# Tuning a minibinder against a PepSY domain-containing protein

The target comes from a PepSY domain-containing protein of Gemmataceae: MSQVPQTATLAQAIEEAQVPSPVESRDNWREETIRAGVLAALGRPQQLLRVSVRALWGGNYRVNVWTGENASATVPNSYFVTADERGMILRSEPPIQKQY

The starting design is a 71-residue minibinder: SLEEIVEEIIRLTESDDPNFREKFRVLMRRLVKEAGSFKRVERILEKIFRKMDWKKGEIMVDVYEEVKKEN

In silico complex, binder last:
């Protein structure tokens, strides 16, 4: 049984109680939602290092999936993502296809 | 013209030019000047970014942010 949802729920509750600015917190939360959405659609690769989400403009983001070890890390997956204000992915180029 | 700059950018992104970063920076400066606004540049780049590999994509974002700071 997964304990991650309960841990994430507690962390989310604490963060929500300490939100300093709606706009700034919303943007940070949006990026986390995008990261989670990419992983959910793609699957979790072996040796995942991190998923970087880089905000561009107009609800667009550059998302890179880093794998391997720090000195030899690679990016097997990279996406240009458009997401709504809640971080829901509206479209991605290339389309995110399950690989893992 | 704006169309000519965009065509040059597309050709550059489709190439394996080892000087991609510097050539893209020159084209980006021209694009910003010719487009007259960053919002117009961003709409144009949206179409270009969709077809770009991850390395060129990262370089393009870096260059755009640098050129944007210059103005």
């Amino acid at each position: 049984m997964s304990q991650v949802p309960q841990t994430a729920t507690l962390a989310q509750a604490i963060e929500e109680a300490q939100v300093p600015s709606p706009v700034e917190s919303r943007d940070n939360w949006r990026e986390e939602t995008i990261r989670a959405g990419v992983l959910a659609a793609l699957g979790r690769p072996q040796q995942l290092l991190r998923v970087s989400v880089r905000a561009l403009w107009g609800g667009n983001y550059r998302v890179n999936v880093w794998t391997g070890e720090n000195a030899s890390a690679t990016v097997p997956n990279s996406y240009f993502v458009t997401a709504d204000e809640r971080g829901m992915i509206l479209r991605s180029e290339p389309p995110i296809q399950k690989q893992y | 013209s704006l169309e000519e700059i965009v065509e040059e950018i597309i050709r550059l992104t489709e190439s394996d030019d080892p000087n991609f970063r510097e050539k893209f920076r020159v084209l980006m400066r021209r694009l910003v000047k010719e487009a007259g606004s960053f919002k117009r540049v961003e709409r144009i780049l949206e179409k270009i970014f969709r077809k770009m590999d991850w390395k060129k994509g990262e370089i393009m974002v870096d260059v755009y942010e640098e050129v944007k700071k210059e103005n």

Every structure here is a prediction, and every effect on binding is a computational judgment of the modeled interface, not a measurement.

The site lies mostly on the target's beta strands, where the aromatic W57 and F80 share a surface with the positively charged R54 and R62. The binder's helix 3 rests against W57 and F80, while its helix 4 presents acidic side chains to R54 and reaches the target's loop residue V75. Each trial mutates the parent sequence, meaning the best design so far.

## Trial 1: E to Y at position 58

For binding to the target, E to Y at position 58 is predicted to be neutral. On helix 4, the glutamate forms a salt bridge with target R54 and a hydrogen bond to N64. Tyrosine keeps the hydrogen bond and lies against target R54 and R62, so added packing may offset the lost charge pair. The parent sequence stays.

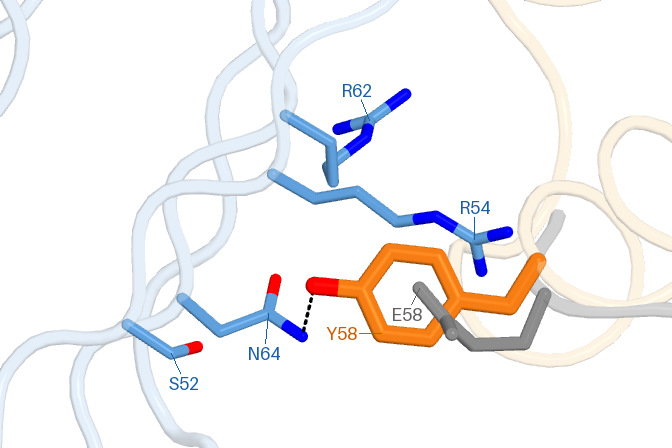
E to Y at position 58, with the old binder overlaid on the new pose: old side chain in gray, new in orange, and target R54, R62 and N64 in blue. Dashes in these pictures mark polar contacts in a single prediction; the text goes by what most predictions agree on, which may be fewer bonds.

## Trial 2: W to E at position 54, D to K at position 62

Compared with the parent sequence, W to E at position 54 plus D to K at position 62 produces looser predicted binding. These helix 4 mutations remove a ring that touches target W66 and V75 and reverse a charge paired with target R54. The variant cannot be placed reliably, and either change could be responsible.

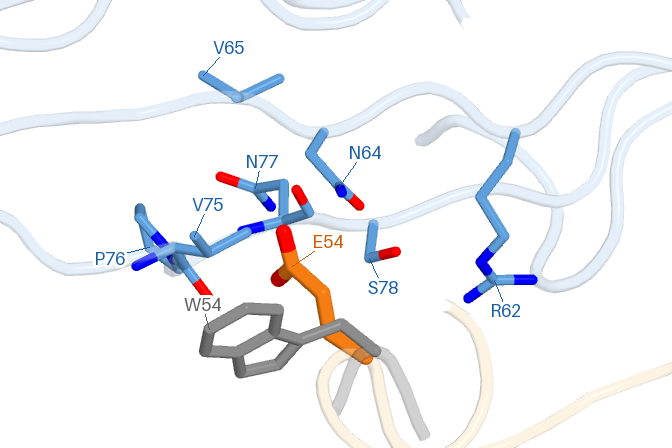
W to E at position 54, overlaid on the earlier pose, with target R62, N64, V75 and S78.

## Trial 3: D to K at position 62

The computed verdict on D to K at position 62 alone is reduced binding. No dependable pose emerges, but the likely problem is that lysine replaces the salt bridge to target R54 with repulsion between positive charges.

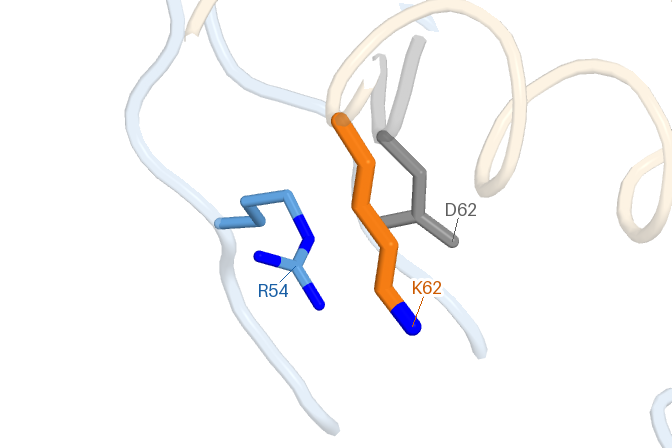
D to K at position 62, with target R54.

## Trial 4: E to Y at position 46, D to E at position 62

With E to Y at position 46 and D to E at position 62, affinity is estimated to be lower than the parent sequence's. The binder's E46, on helix 3, touches target W57 and F80 and hydrogen bonds to N60, while its D62 pairs with target R54. Both replacements are larger and may fit poorly, but the pose is too uncertain to tell.

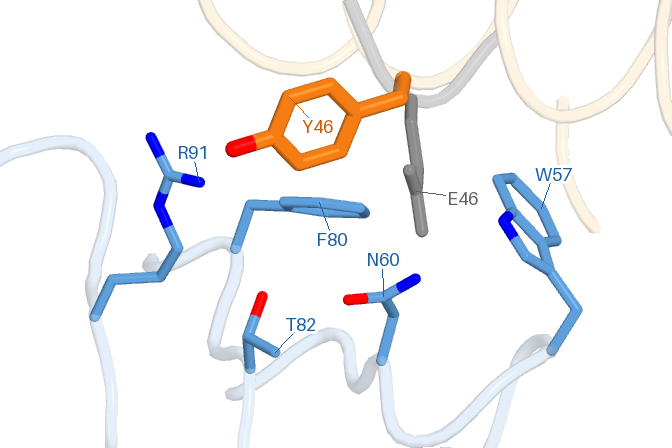
E to Y at position 46, with target W57, N60 and F80.

## Trial 5: F to M at position 49, W to Y at position 54

Here the model has F to M at position 49 and W to Y at position 54, and binding appears essentially unaffected. On helix 3, methionine meets target W57 and F80, as phenylalanine does. Tyrosine retains tryptophan's contacts with target W66 and V75 and adds N64. Largely preserved packing may explain the tie, and neither mutation is kept.

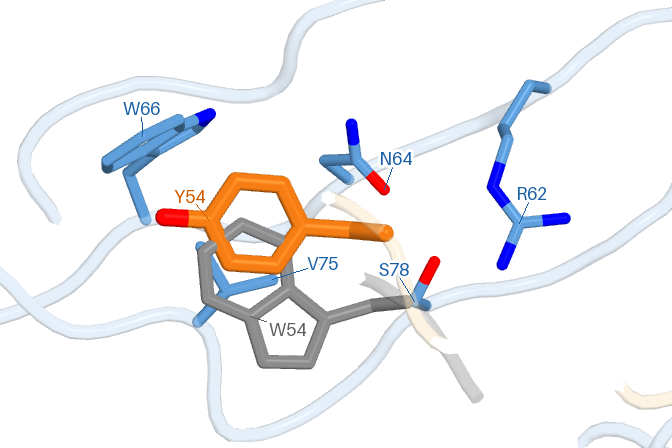
W to Y at position 54, with target N64, W66 and V75.

## Trial 6: F to L at position 49, W to Y at position 54

For binding, F to L at position 49 with W to Y at position 54 is predicted to be highly beneficial. Leucine still sits against target W57 and F80, and gains a backbone hydrogen bond to R62. Tyrosine keeps target V75 but exchanges W66 for N64 and S78. Nearby, the binder's R50 reaches target F80 and T82, and its M52 makes a backbone hydrogen bond to target R62.

Only leucine versus methionine separates this variant from trial 5. The compact, branched side chain may seat the helix better, though tyrosine's share of the gain is not isolated. This becomes the parent sequence.

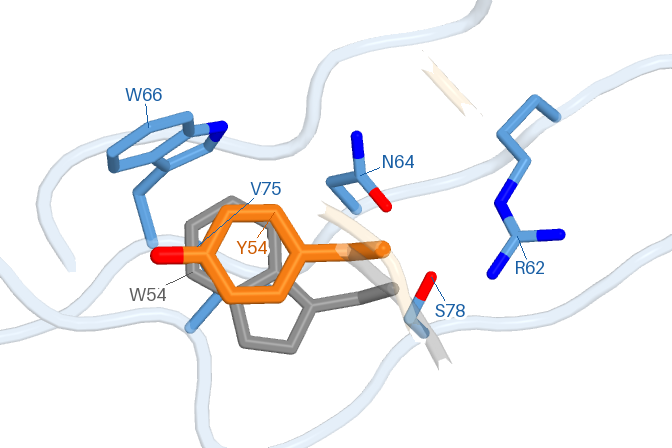
W to Y at position 54, with target R62, N64, W66, V75 and S78.

## Trial 7: E to M at position 42, R to A at position 50

Making E to M at position 42 and R to A at position 50 produces much looser modeled binding, with no reliable pose. In the parent sequence, E42 rests on target W57, while R50 lies along target F80 and R91, hydrogen bonds to T82 and forms a salt bridge with E93. Alanine has neither that reach nor that charge, but either helix 3 mutation could contribute.

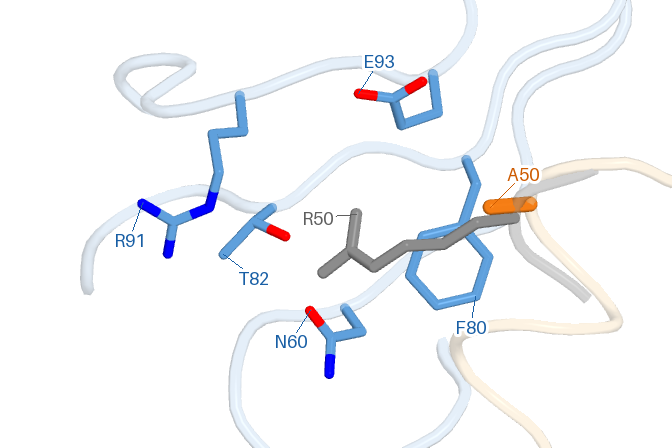
R to A at position 50, with target F80, T82, R91 and E93.

## Trial 8: L to M at position 49, Y to F at position 54

The verdict on L to M at position 49 with Y to F at position 54 is reduced predicted binding. Methionine still touches target W57 and F80, but binder positions 49 and 52 lose their backbone hydrogen bonds to target R62. Phenylalanine takes up such a bond and contacts target W66 in place of S78. Similar side chains can apparently seat the binder differently.

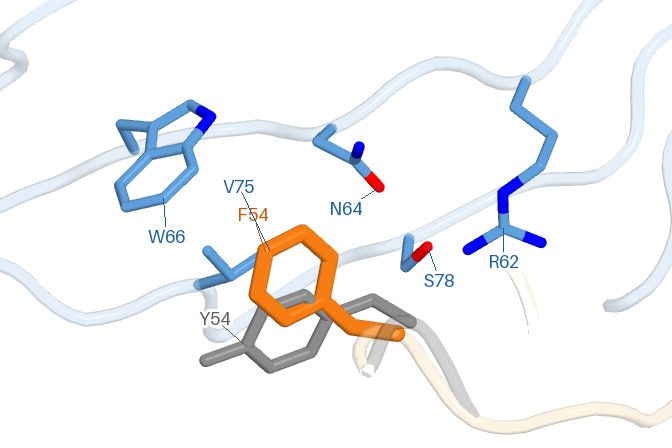
Y to F at position 54, with target R62, W66 and S78.

## Trial 9: R to E at position 21, D to E at position 62

With R to E at position 21 and D to E at position 62, estimated affinity falls below the parent sequence's. Position 21, on helix 2, has no consistent target contact in either form. At position 62, glutamate loses the salt bridge and only grazes target R54, making it the likelier cause.

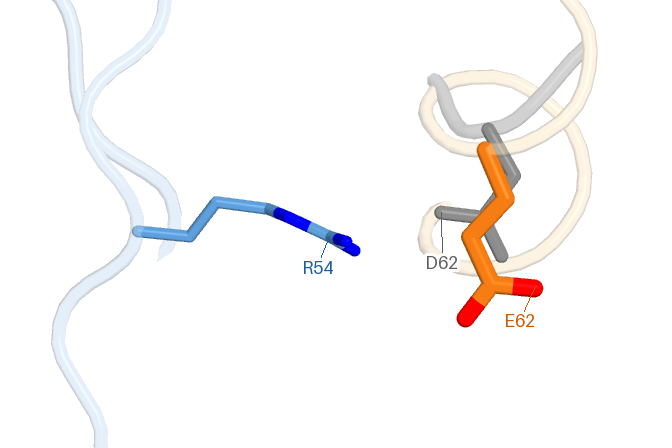
D to E at position 62, with target R54.

## Trial 10: E to A at position 46

Modeled next is E to A at position 46, which appears to enhance binding. Glutamate hydrogen bonds to target N60 and leans on F80, whereas alanine only brushes these residues and W57. Elsewhere, the binder's Y54 gains contact with target R62, and its V61 with target W57.

Alanine favors helices and avoids the cost of partly burying a charge beside aromatic rings, which may outweigh the lost hydrogen bond. The mutation joins the parent sequence.

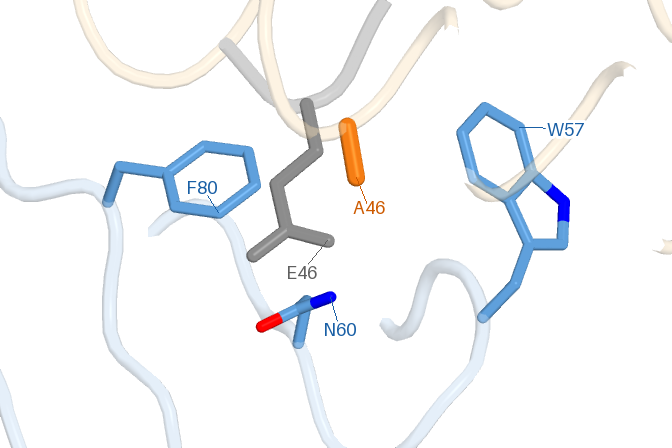
E to A at position 46, with target W57, N60 and F80.

## Trial 11: D to E at position 62

On its own, D to E at position 62 is predicted to be strongly detrimental to binding. The salt bridge to target R54 dwindles to a glancing contact, and the binder's L49 and M52 lose their backbone bonds to target R62. New salt bridges from binder E58 to both arginines do not compensate. Since the charge is unchanged, aspartate's shorter length seems to matter.

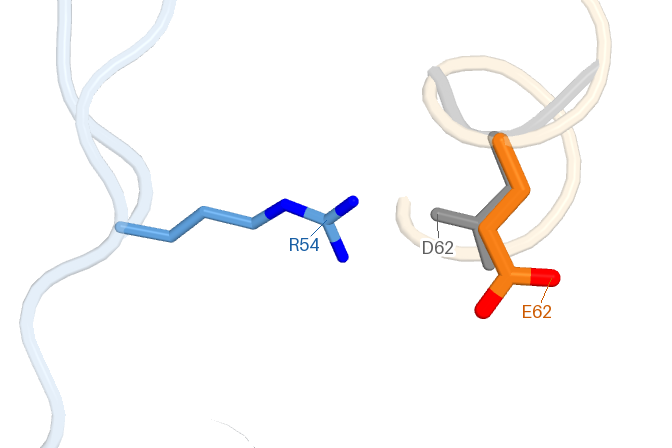
D to E at position 62 beside target R54, with the old binder overlaid on the new pose.

## Trial 12: V to I at positions 41 and 61

Relative to the parent sequence, V to I at positions 41 and 61 produces much looser predicted binding. Position 41, on helix 3, makes no lasting target contact. On helix 4, I61 keeps target R54 and L56 but trades W57 for R62, while the binder's Y54 loses its packing against target R62 and S78. Extra bulk may shift the helices, though either isoleucine could be the cause.

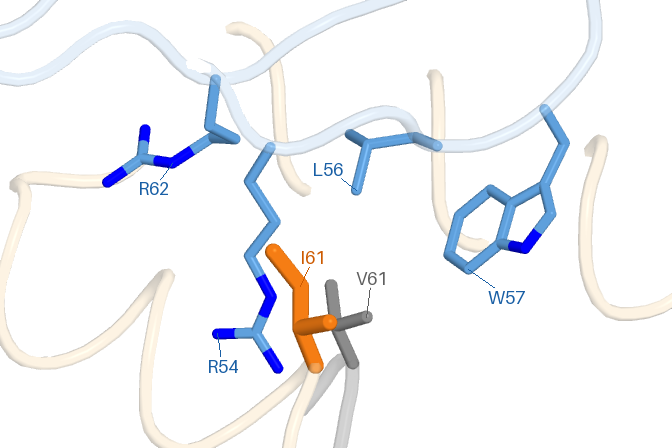
V to I at position 61, with target R54, L56, W57 and R62.

## Trial 13: L to D at position 49

The computed verdict on L to D at position 49 is sharply reduced binding, without a trustworthy pose. Leucine offers a nonpolar surface to target W57 and F80. Aspartate would probably have to shed water there and get little back from the rings.

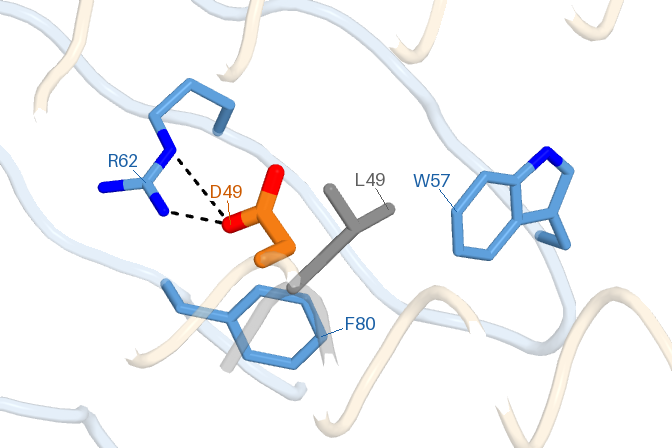
L to D at position 49, with target W57, R62 and F80.

## Trial 14: E to W at position 42

With E to W at position 42, affinity is estimated to be far lower than the parent sequence's. Glutamate lies against target W57, but the tryptophan variant finds no convincing placement. Its large, rigid ring may not fit where a flexible chain does.

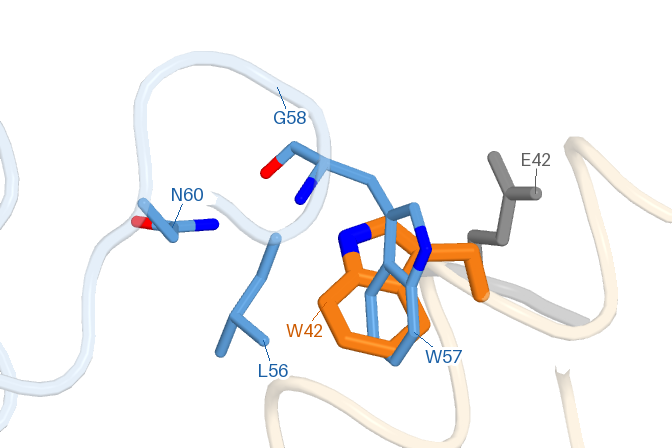
E to W at position 42, overlaid on the earlier pose, with target L56, W57, G58 and N60.

## Trial 15: Y to F at position 54

This time Y to F at position 54 is modeled alone, and it appears to impair binding. Tyrosine nestles against target R62, V75 and S78, while phenylalanine lies against N64, W66 and V75. Backbone bonding to target R62 moves from the binder's L49 and M52 to its F54, as in trial 8. The hydroxyl may help position the ring, although no hydrogen bond from it is identified.

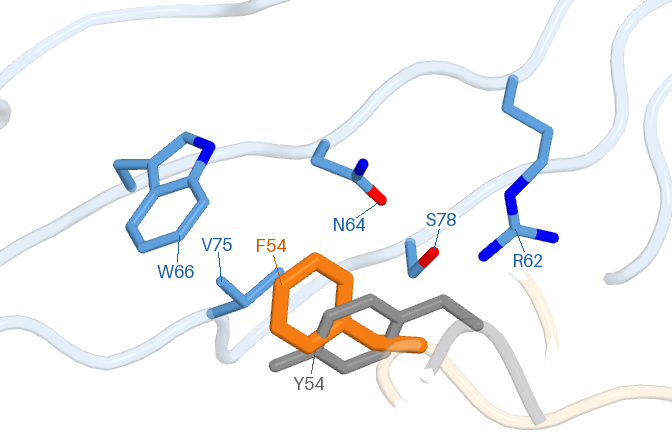
Y to F at position 54, with target R62, N64, W66, V75 and S78.

## Trial 16: E to K at position 42, E to R at position 58

For binding, E to K at position 42 with E to R at position 58 is expected to be very detrimental. The original glutamates contact target W57 and N64, respectively. The variant has no clear pose. Positive charge near the target's arginines is a plausible problem, but the reversals cannot be separated.

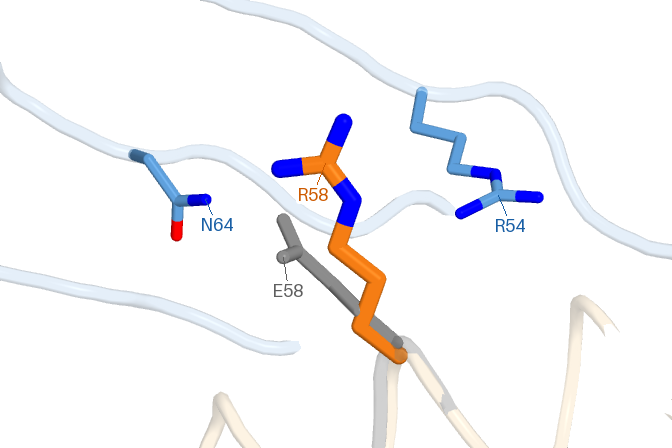
E to R at position 58, overlaid on the earlier pose, with target R54 and N64.

## Trial 17: L to I at position 45, D to Y at position 62

Combining L to I at position 45 with D to Y at position 62 produces much looser computed binding, and the pose is unresolved. Isoleucine reshapes a helix 3 contact with target W57, and tyrosine removes the charge that pairs with target R54. Earlier losses at binder position 62 cast suspicion on tyrosine without clearing isoleucine.

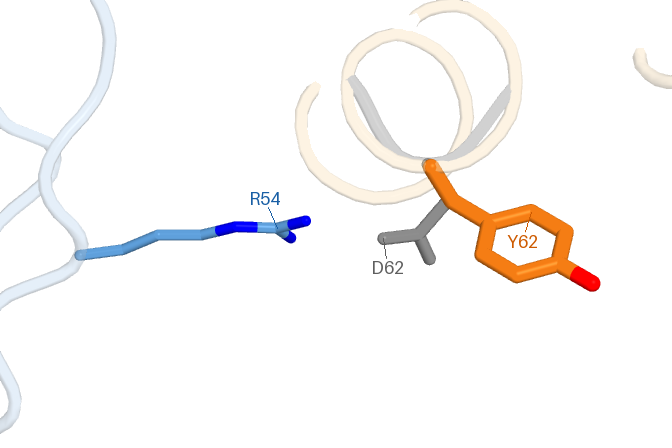
D to Y at position 62, overlaid on the earlier pose, with target R54.

## Trial 18: E to I at position 42, L to F at position 45

The verdict on E to I at position 42 with L to F at position 45 is greatly reduced predicted binding. Both positions still touch target W57, but the binder's L49 no longer does, and its L49 and M52 lose their backbone bonds to target R62. Together, the new side chains may crowd L49 out of place.

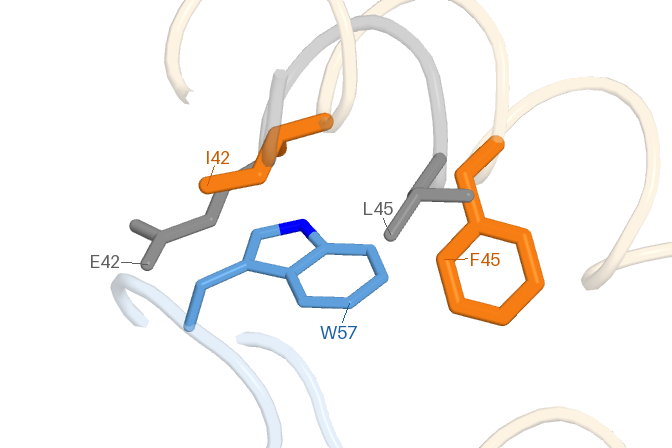
E to I at position 42 and L to F at position 45, with target W57.

## The final design

The best design comes from trial 10 and is predicted to bind far better than the start. It carries E to A at position 46, F to L at position 49 and W to Y at position 54.

Its sequence is: SLEEIVEEIIRLTESDDPNFREKFRVLMRRLVKEAGSFKRVERILAKILRKMDYKKGEIMVDVYEEVKKEN

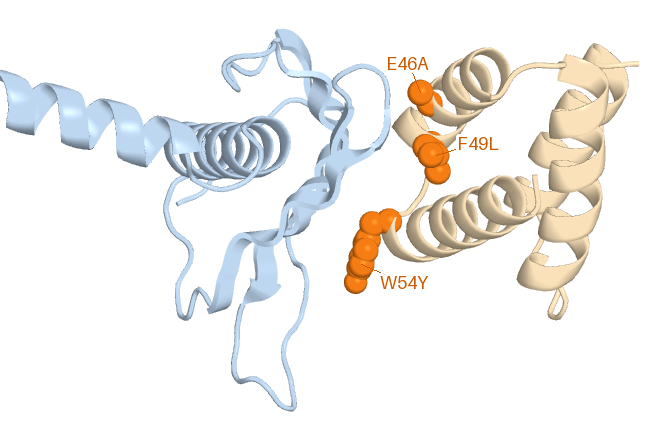
The final complex, with the target pale blue, the binder pale orange and the mutated side chains as orange spheres.

## What this target wants from a binder

The predictions favor modestly sized side chains around target W57 and F80. The binder's E42, L45, L49, V61 and Y64 surround W57, with leucine preferred at position 49 and alanine at 46. Its long R50 spans target F80, R91 and E93, though its contribution is never tested alone.

On helix 4, they favor tyrosine at position 54, against target R62, V75 and S78, and a short aspartate at position 62, paired with target R54. Position 58 accepts glutamate or tyrosine in the starting design, both hydrogen bonding to target N64. The better designs also share backbone hydrogen bonds linking binder L49 and M52 to target R62.

The predictions argue against aspartate at position 49, tryptophan at 42, phenylalanine at 54, and a longer or positive side chain at 62. Paired mutations that add bulk around target W57, or positive charge at binder positions 42 and 58, also fare poorly.